# A nanobody against the lipoprotein MAH_0816

The nanobody covered a face of beta strands and their flanking loops on MAH_0816, a putative lipoprotein from Mycobacterium avium subsp. hominissuis. This surface mixes exposed hydrophobic side chains with charged ones. All structures and binding effects described here were predicted by computation, and none was measured.

Target sequence: CSSRSASAVSSTATVTVDGKDSTMHIVKCTQLEWYRMINIGSDFAGAKIVIDQRAHPVTAESVRIQNLNGFTGMYSRGGDGNADLRLSGDKFTITGTAHGYKADKPGDAATATFKIVTAC

Starting nanobody: EVQLVESGGGVVQPGGSLRLSCAASGFTSSTLLSYWYRQAAGIERELIASINSLGDAAYVDSVKGRFTISRDNSENTMYLQMNSLRAEDTGLYYCARDVFYYGGGIEFREYWGQGTLVTVSS

In silico complex, binder last:
């Protein structure tokens, strides 16, 4: 049997963008070697987190936010913005800032804060 | 606009090799993760390899040691070197990239190519 299998779809996630919470009920986790990839919600509205588990402490490689509180944007390691990752038991809490755009002004660059609480 | 074009697929015998290419245009950032997926008939598309902006590559167990993901210095083309091919490697191979957008109306999302077919048969 495999001890390295990809994680099953799991629990509820909360994604907060500029202080507005969205509760998501679809959480899909995938493991690719040291990467834990967490897809929350849908392609239309959701988030994707790539976690580098080699890092000490573990870090977010990227955080993508799609159409939450009107914001679409991303943080990636080495780019603008930031992400702080806390792990408590099986719960991931990722907070930071992302760069992107707002739906009502897609030609204008925007920054948003985010907080994502999820588990695999 | 972002476009990804795969090439290099074909018919090979078991044990053979192929090198797939994924040319990208319209990108303005090299900090994104890039991926190879494959899809066999009747099966969901499977993530098989990724490479980050630092060149760190990760693979699923079924291809590790046989496949190598890489990219050129321009970061606009990535490759999948496939060695020791097996019948179960047959499928449609897609490249994908997480695209970051910084103004101008393009949505952030994962972009996909149209795929290149790999057939491993005797």
């Amino acid at each position: 049997c495999s001890s390295r299998s990809a994680s099953a779809v799991s629990s509820t996630a909360t994604v907060t963008v500029d202080g507005k919470d969205s509760t998501m009920h679809i959480v899909k986790c995938t493991q690719l070697e040291w990467y834990r990839m967490i897809n929350i919600g849908s392609d239309f509205a959701g988030a994707k987190i790539v976690i580098d588990q080699r890092a000490h402490p573990v870090t977010a490689e990227s955080v993508r936010i799609q159409n939450l509180n009107g914001f679409t944007g991303m943080y990636s390691r080495g780019g603008d913005g930031n992400a702080d990752l806390r792990l408590s038991g099986d719960k991931f809490t990722i907070t930071g800032t992302a760069h992107g755009y707002k739906a009502d002004k897609p030609g204008d660059a925007a920054t948003a804060t985010f907080k994502i609480v999820t588990a695999c | 606009e972002v476009q990804l074009v795969e090439s290099g697929g074909g018919v090979v015998q078991p044990g053979g090799s192929l090198r797939l290419s994924c040319a990208a245009s319209g990108f303005t950032s090299s900090t994104l993760l890039s991926y190879w997926y494959r899809q066999a008939a009747g099966i969901e598309r499977e993530l098989i390899a990724s490479i980050n902006s630092l060149g760190d590559a990760a693979y699923v167990d079924s291809v590790k040691g046989r496949f190598t993901i890489s990219r050129d210095n321009s970061e606009n083309t990535m490759y999948l070197q496939m060695n020791s091919l097996r019948a179960e490697d047959t499928g449609l191979y897609y490249c994908a990239r997480d695209v970051f957008y910084y103004g101008g109306g393009i949505e952030f999302r994962e972009y996909w190519g149209q795929g290149t077919l790999v057939t491993v048969s005797s």

Numbering is sequential along each chain and follows no antibody scheme. At the start, CDR2 and nearby framework residues lay against target L32 through Y35. Binder L32, F100 and F108 gathered around target M74, while binder D98 and E110 formed salt bridges with target K48.

## Design 1

Three binder mutations, L to S at position 32, I to N at position 106 and F to W at position 108, gave a predicted gain and became the baseline. In CDR3, the larger W108 ring reached beyond target M74 to R64, T72, G73 and H99 through Y101. N106 brushed target Y101 and P106, while S32 in CDR1 gave up leucine's contact with M74. No single mutation could be credited.

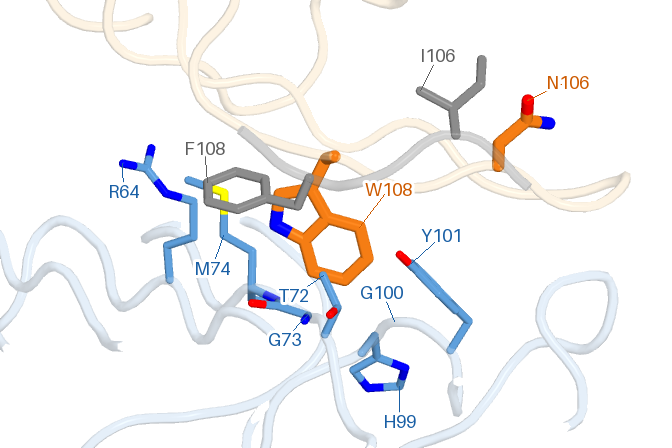
F to W at position 108 and I to N at position 106 near target R64, M74 and Y101, with old side chains gray, new ones orange and target residues blue. These views use one predicted model apiece and draw its polar contacts as dashes; some don't hold up in repeat predictions, and the text doesn't count them.

## Design 2

W to Y at position 108 ranked slightly better and was kept. The smaller ring retained only target G73, H99 and G100, suggesting that tryptophan's broad coverage was dispensable.

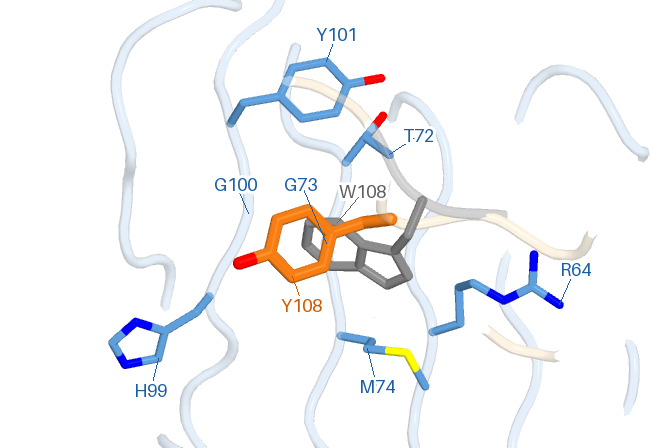
W to Y at position 108, with target R64, T72 through M74 and H99 through Y101.

## Design 3

Y to R at position 59 ranked worse and was dropped. This CDR2 residue hydrogen-bonded to target E33 through its backbone both before and after. The cost may have been indirect, since binder A58 stopped packing against E33 and binder Y35 left target M37, although other contacts formed.

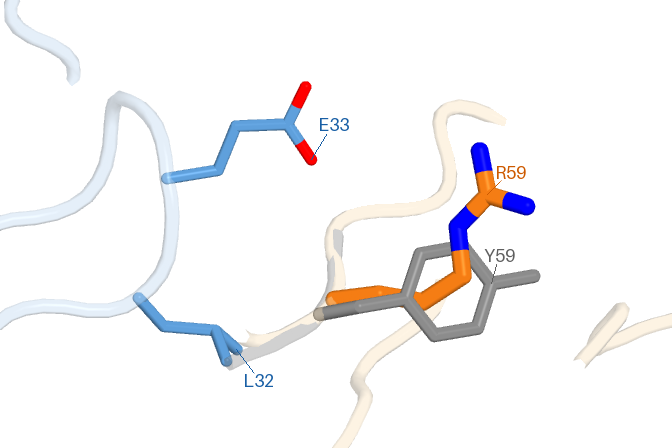
Y to R at position 59 beside target L32 and E33.

## Design 4

A slight predicted gain followed Y to T at position 108, which entered the baseline. Threonine traded the ring's contacts with target H99 and G100 for M74, kept G73, and made a backbone hydrogen bond to R64. A small, beta-branched residue may have let CDR3 settle closer to the strands.

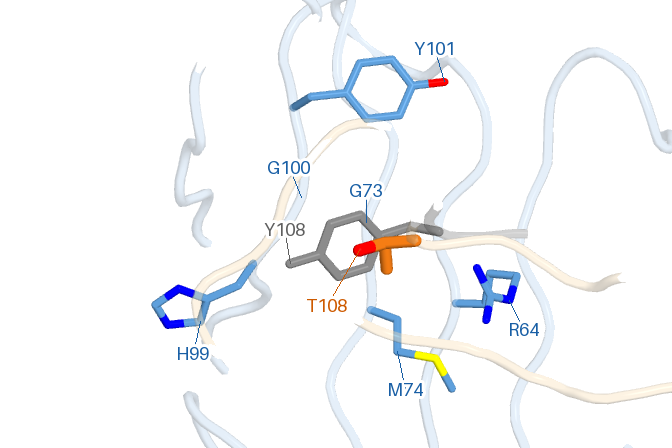
Y to T at position 108 among target R64, G73, M74 and H99.

## Design 5

Combining D to E at position 56, N to I at position 106 and T to F at position 108 brought a predicted loss, so the baseline stood. In CDR2, the longer E56 bridged to target R77 as well as R54. However, I106 only grazed target Y101, where asparagine had by now packed against both Y101 and P106, and the backbone bond from position 108 moved from target R64 to Q66. The CDR3 changes plausibly outweighed the extra salt bridge.

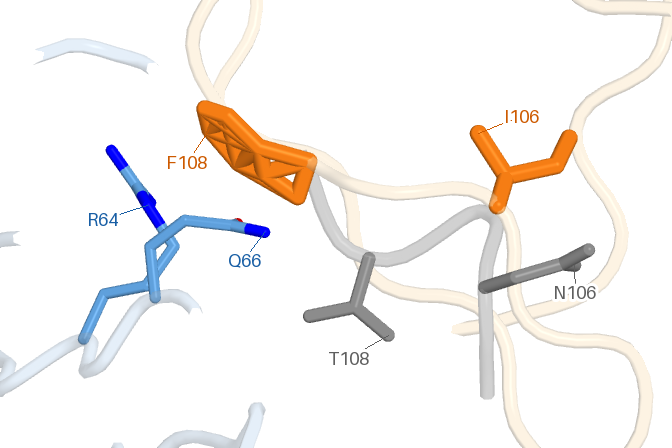
T to F at position 108 and N to I at position 106 with target R64 and Q66, the old binder overlaid on the new pose.

## Design 6

N to I at position 52, D to Y at position 98 and N to W at position 106 together ranked far worse and were discarded. In the baseline, N52 hydrogen-bonded to target Y35, D98 paired with target K48 and R64, and N106 rested on target Y101 and P106. The mutant could not be placed reliably, so blaming the removal of these polar groups remains an inference.

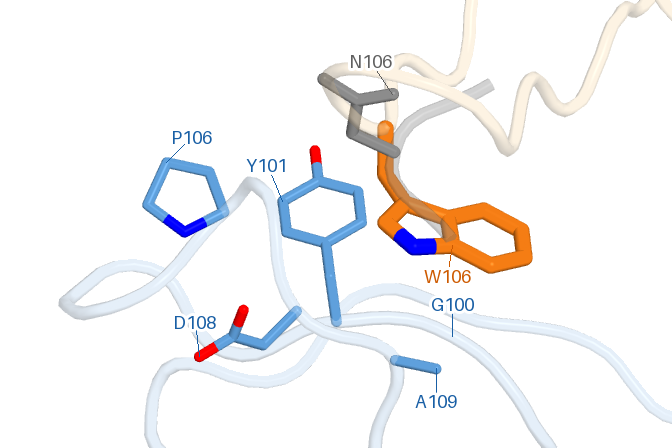
N to W at position 106 near target G100, Y101 and P106.

## Design 7

G to W at position 103 produced a predicted loss and was not kept. The backbone of this CDR3 glycine had hydrogen-bonded to target D80, whereas tryptophan found no lasting partner. Glycine probably allowed a loop shape that a side chain disfavors.

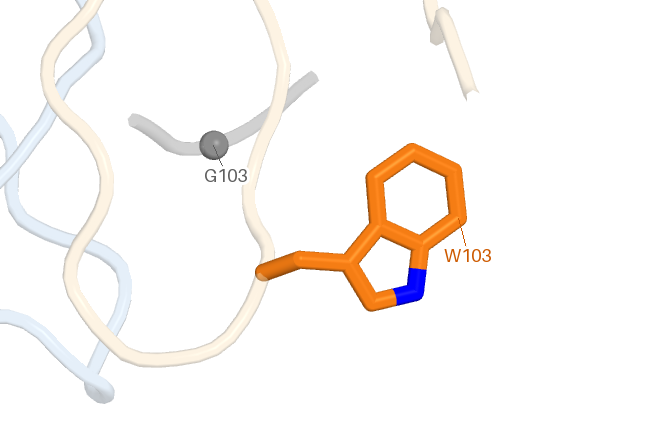
G to W at position 103, with the old binder superimposed on the new pose.

## Design 8

With Y to H at position 102 and E to Y at position 110, the design ranked better and became the baseline. H102 only skimmed target G78 through D80, where tyrosine had packed against D80. Y110 replaced a salt bridge to target K48 with packing against K48 and R64, whose long side chains can suit an aromatic ring. Binder Y35 and D98 also lost their bonds to K48, while binder E44 gained target K28 and R109 bonded to target Y101. The two mutations were not tested separately.

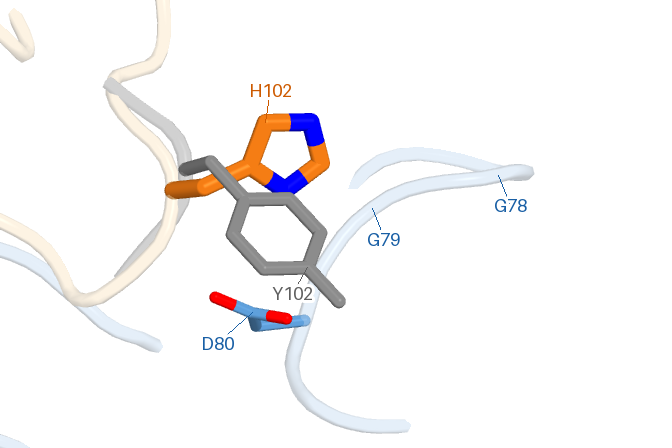
Y to H at position 102 beside target G78, G79 and D80.

## Design 9

G to L at position 103 caused a large predicted loss and was rejected. The backbone bond to target D80 disappeared, leucine made no steady contact, and the nanobody shifted. Leucine is smaller than tryptophan, so bulk alone seemed not to set the penalty.

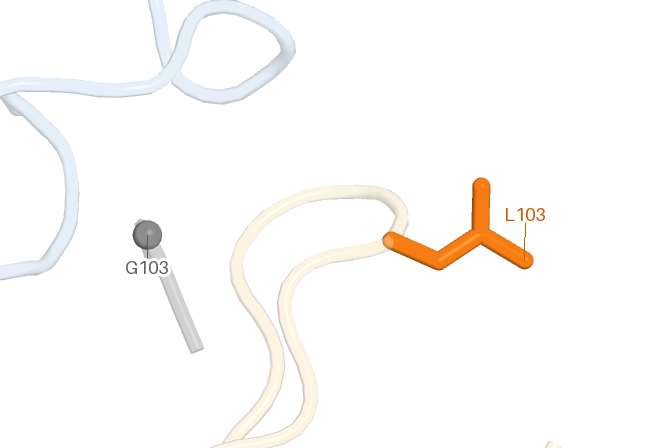
G to L at position 103, with the old binder laid over the new pose.

## Design 10

A to Y at position 58, D to Q at position 98 and G to W at position 103 ranked far worse as a group, leaving the baseline in place. A58 had nestled against target L32 through Y35, D98 had paired with target R64, and G103 had bonded to target D80. No trustworthy pose emerged. W103 had already been unfavorable alone, but the share of the other two was unclear.

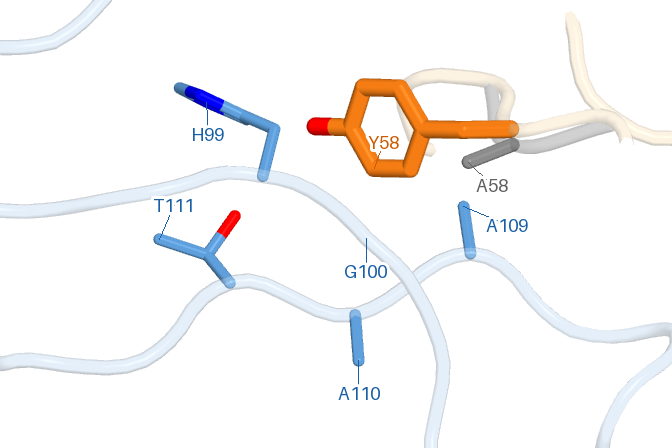
A to Y at position 58 with target H99, G100 and A109 through T111, the old binder overlaid on the new pose.

## Design 11

N to F at position 106 ranked far worse and was set aside. Phenylalanine lost asparagine's packing against target P106 and scarcely reached target Y101, much as isoleucine had. This single mutation suggested that a compact polar residue fitted that loop better than a hydrophobic one.

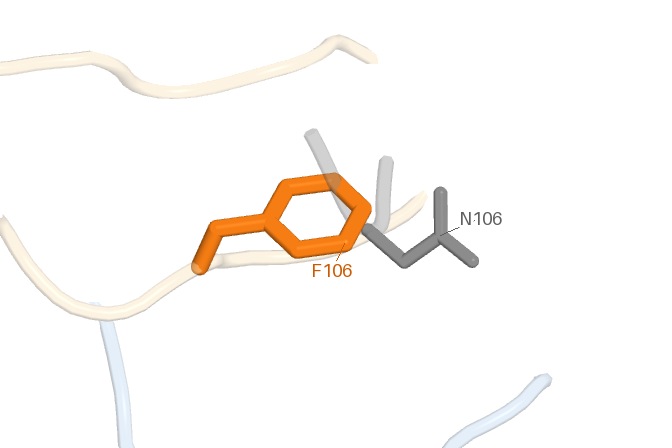
N to F at position 106, with the old binder superimposed on the new pose.

## Design 12

L to E at position 54 left the ranking essentially unchanged and was not adopted. Either side chain at this CDR2 position only brushed target R77. Glutamate formed no salt bridge, consistent with a site at the edge of the interface.

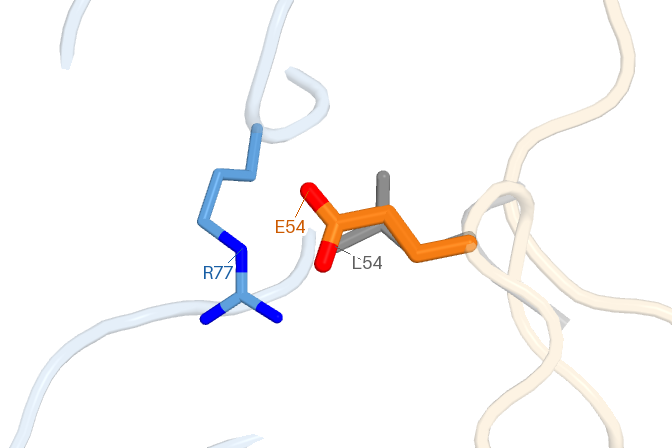
L to E at position 54 near target R77.

## Design 13

A large predicted loss came with S to I at position 32, so serine stayed. In the baseline, S32 had come to touch target M74 and hydrogen-bond to S76. Isoleucine packed against both but had no hydroxyl for the bond, and binder Y35 lost target M37. The missing bond may have mattered, as may the fit of a branched side chain.

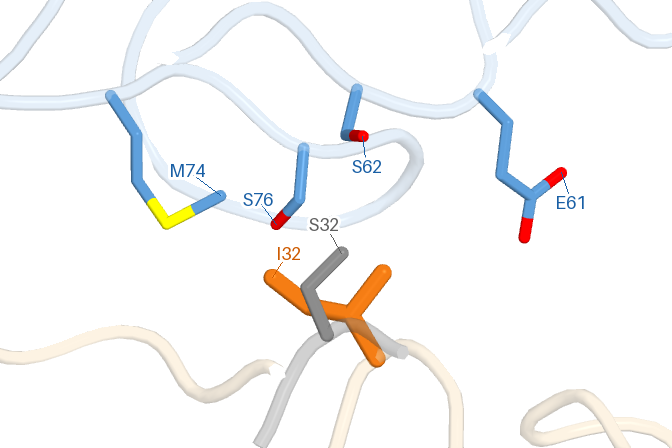
S to I at position 32 among target E61, S62, M74 and S76.

## Design 14

R to D at position 109 ranked far worse and was discarded. Arginine had packed against and hydrogen-bonded to target Y101 while its backbone bonded to target R64. Aspartate held none of these contacts, and the pose shifted. The short acidic side chain presumably could not replace arginine's reach or its hydrogen-bond donors.

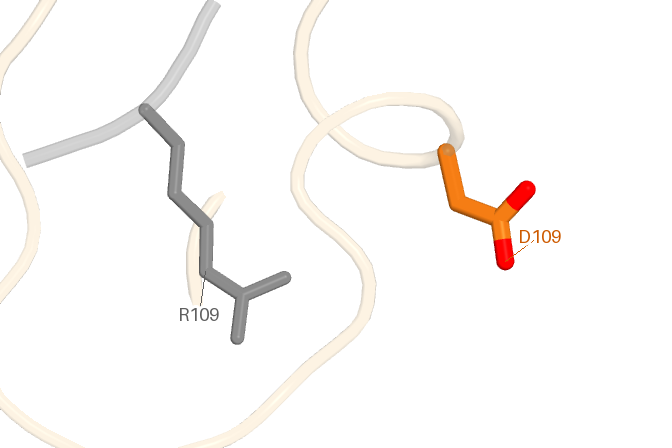
R to D at position 109, with the old binder laid over the new pose.

## Design 15

Pairing S to Y at position 32 with A to Y at position 58 gave a slight predicted loss, and neither was retained. Y32 lay against target S62, M74 and S76 without serine's hydrogen bond. Y58 kept target W34 but exchanged alanine's other partners for R54 and D52, hydrogen-bonding to the latter. The nanobody took a different pose, so the mild penalty did not show that either ring fitted the baseline arrangement.

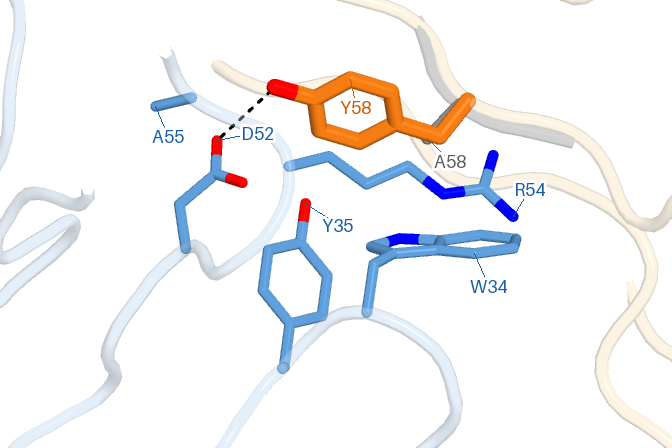
A to Y at position 58 with target W34, D52 and R54, the old binder overlaid on the new pose.

## Design 16

H to K at position 102 ranked about level with the baseline, which kept histidine. Light contact with target G78 through D80 narrowed to D80 alone. Despite the opposite charges, lysine made no salt bridge there.

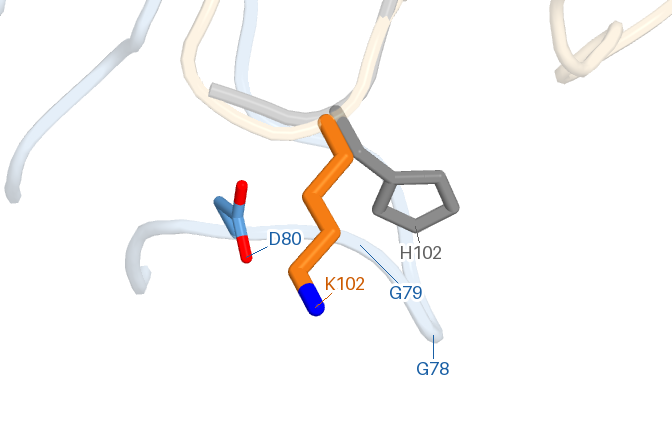
H to K at position 102 beside target G78, G79 and D80.

## Design 17

G to R at position 103 together with R to Y at position 109 ranked worse and was dropped. Y109 packed against target R64, T72, G73 and Y101 but lacked both of arginine's hydrogen bonds. R103 lost glycine's bond to target D80, and the pose moved. Broader packing apparently did not make up for those bonds.

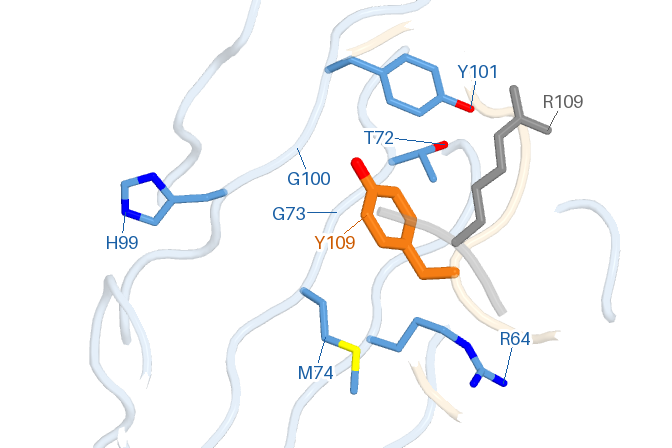
R to Y at position 109 among target R64, T72, G73 and Y101.

## Design 18

G to H at position 103 led to a predicted loss and was not carried forward. Like tryptophan, leucine and arginine, histidine gave up the bond to target D80 and found no stable contact, again pointing to a need for glycine's backbone freedom.

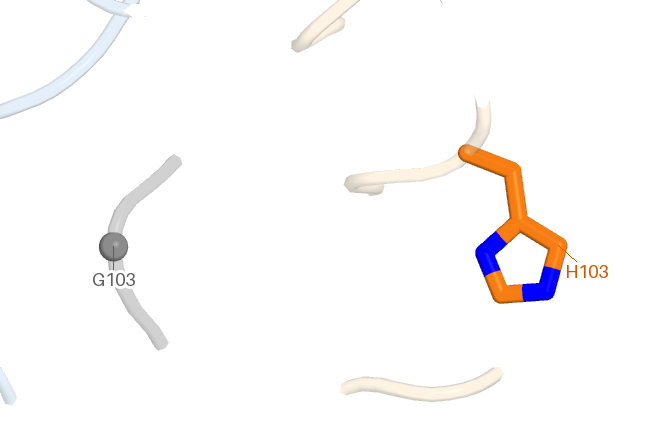
G to H at position 103, with the old binder superimposed on the new pose.

## The resulting nanobody

Design 8 was the best overall and ranked far better than the start, with a confidently predicted interface. It differed from the starting nanobody by S32, H102, N106, T108 and Y110.

Final sequence: EVQLVESGGGVVQPGGSLRLSCAASGFTSSTSLSYWYRQAAGIERELIASINSLGDAAYVDSVKGRFTISRDNSENTMYLQMNSLRAEDTGLYYCARDVFYHGGGNETRYYWGQGTLVTVSS

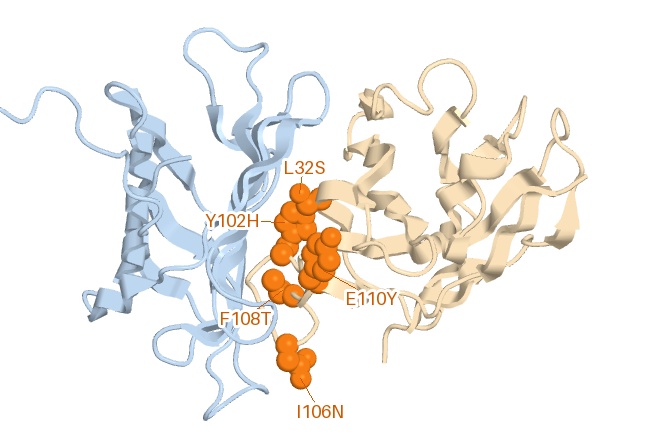
The whole final complex, with the target pale blue, the binder pale orange and side chains that differ from the start as orange spheres.

## What this target wants from a binder

The predictions favored a CDR3 held by its backbone, with V99, T108 and R109 bonding to target R64, G103 to target D80, and G105 to target G100. Single mutations most clearly supported glycine at 103, compact polar asparagine at 106 and long, basic arginine at 109. Threonine was slightly preferred to a ring at 108. D98 supplied an acid beside target R64 and F100 a ring over target M74. Tyrosine at 110 covered target K48 and R64, though its predicted benefit came only in a paired change.

In CDR1, the models preferred small, polar serine at 32 beside target S76. Binder L33, Y35, L47, A58 and V60 supplied packing around target L32, Y35 and M37. Binder N52 bonded to target Y35, while D56 and K64 paired with target R54 and E33, respectively. Most of these supporting residues were never tested alone, but tyrosine outranked arginine at 59.

Binder positions 54 and 102 tolerated the charges tried, without benefit. The predictions argued against a side chain at 103, large hydrophobic residues at 32 or 106, and an acid at 109, and more generally against adding bulk at the expense of CDR3's backbone hydrogen bonds.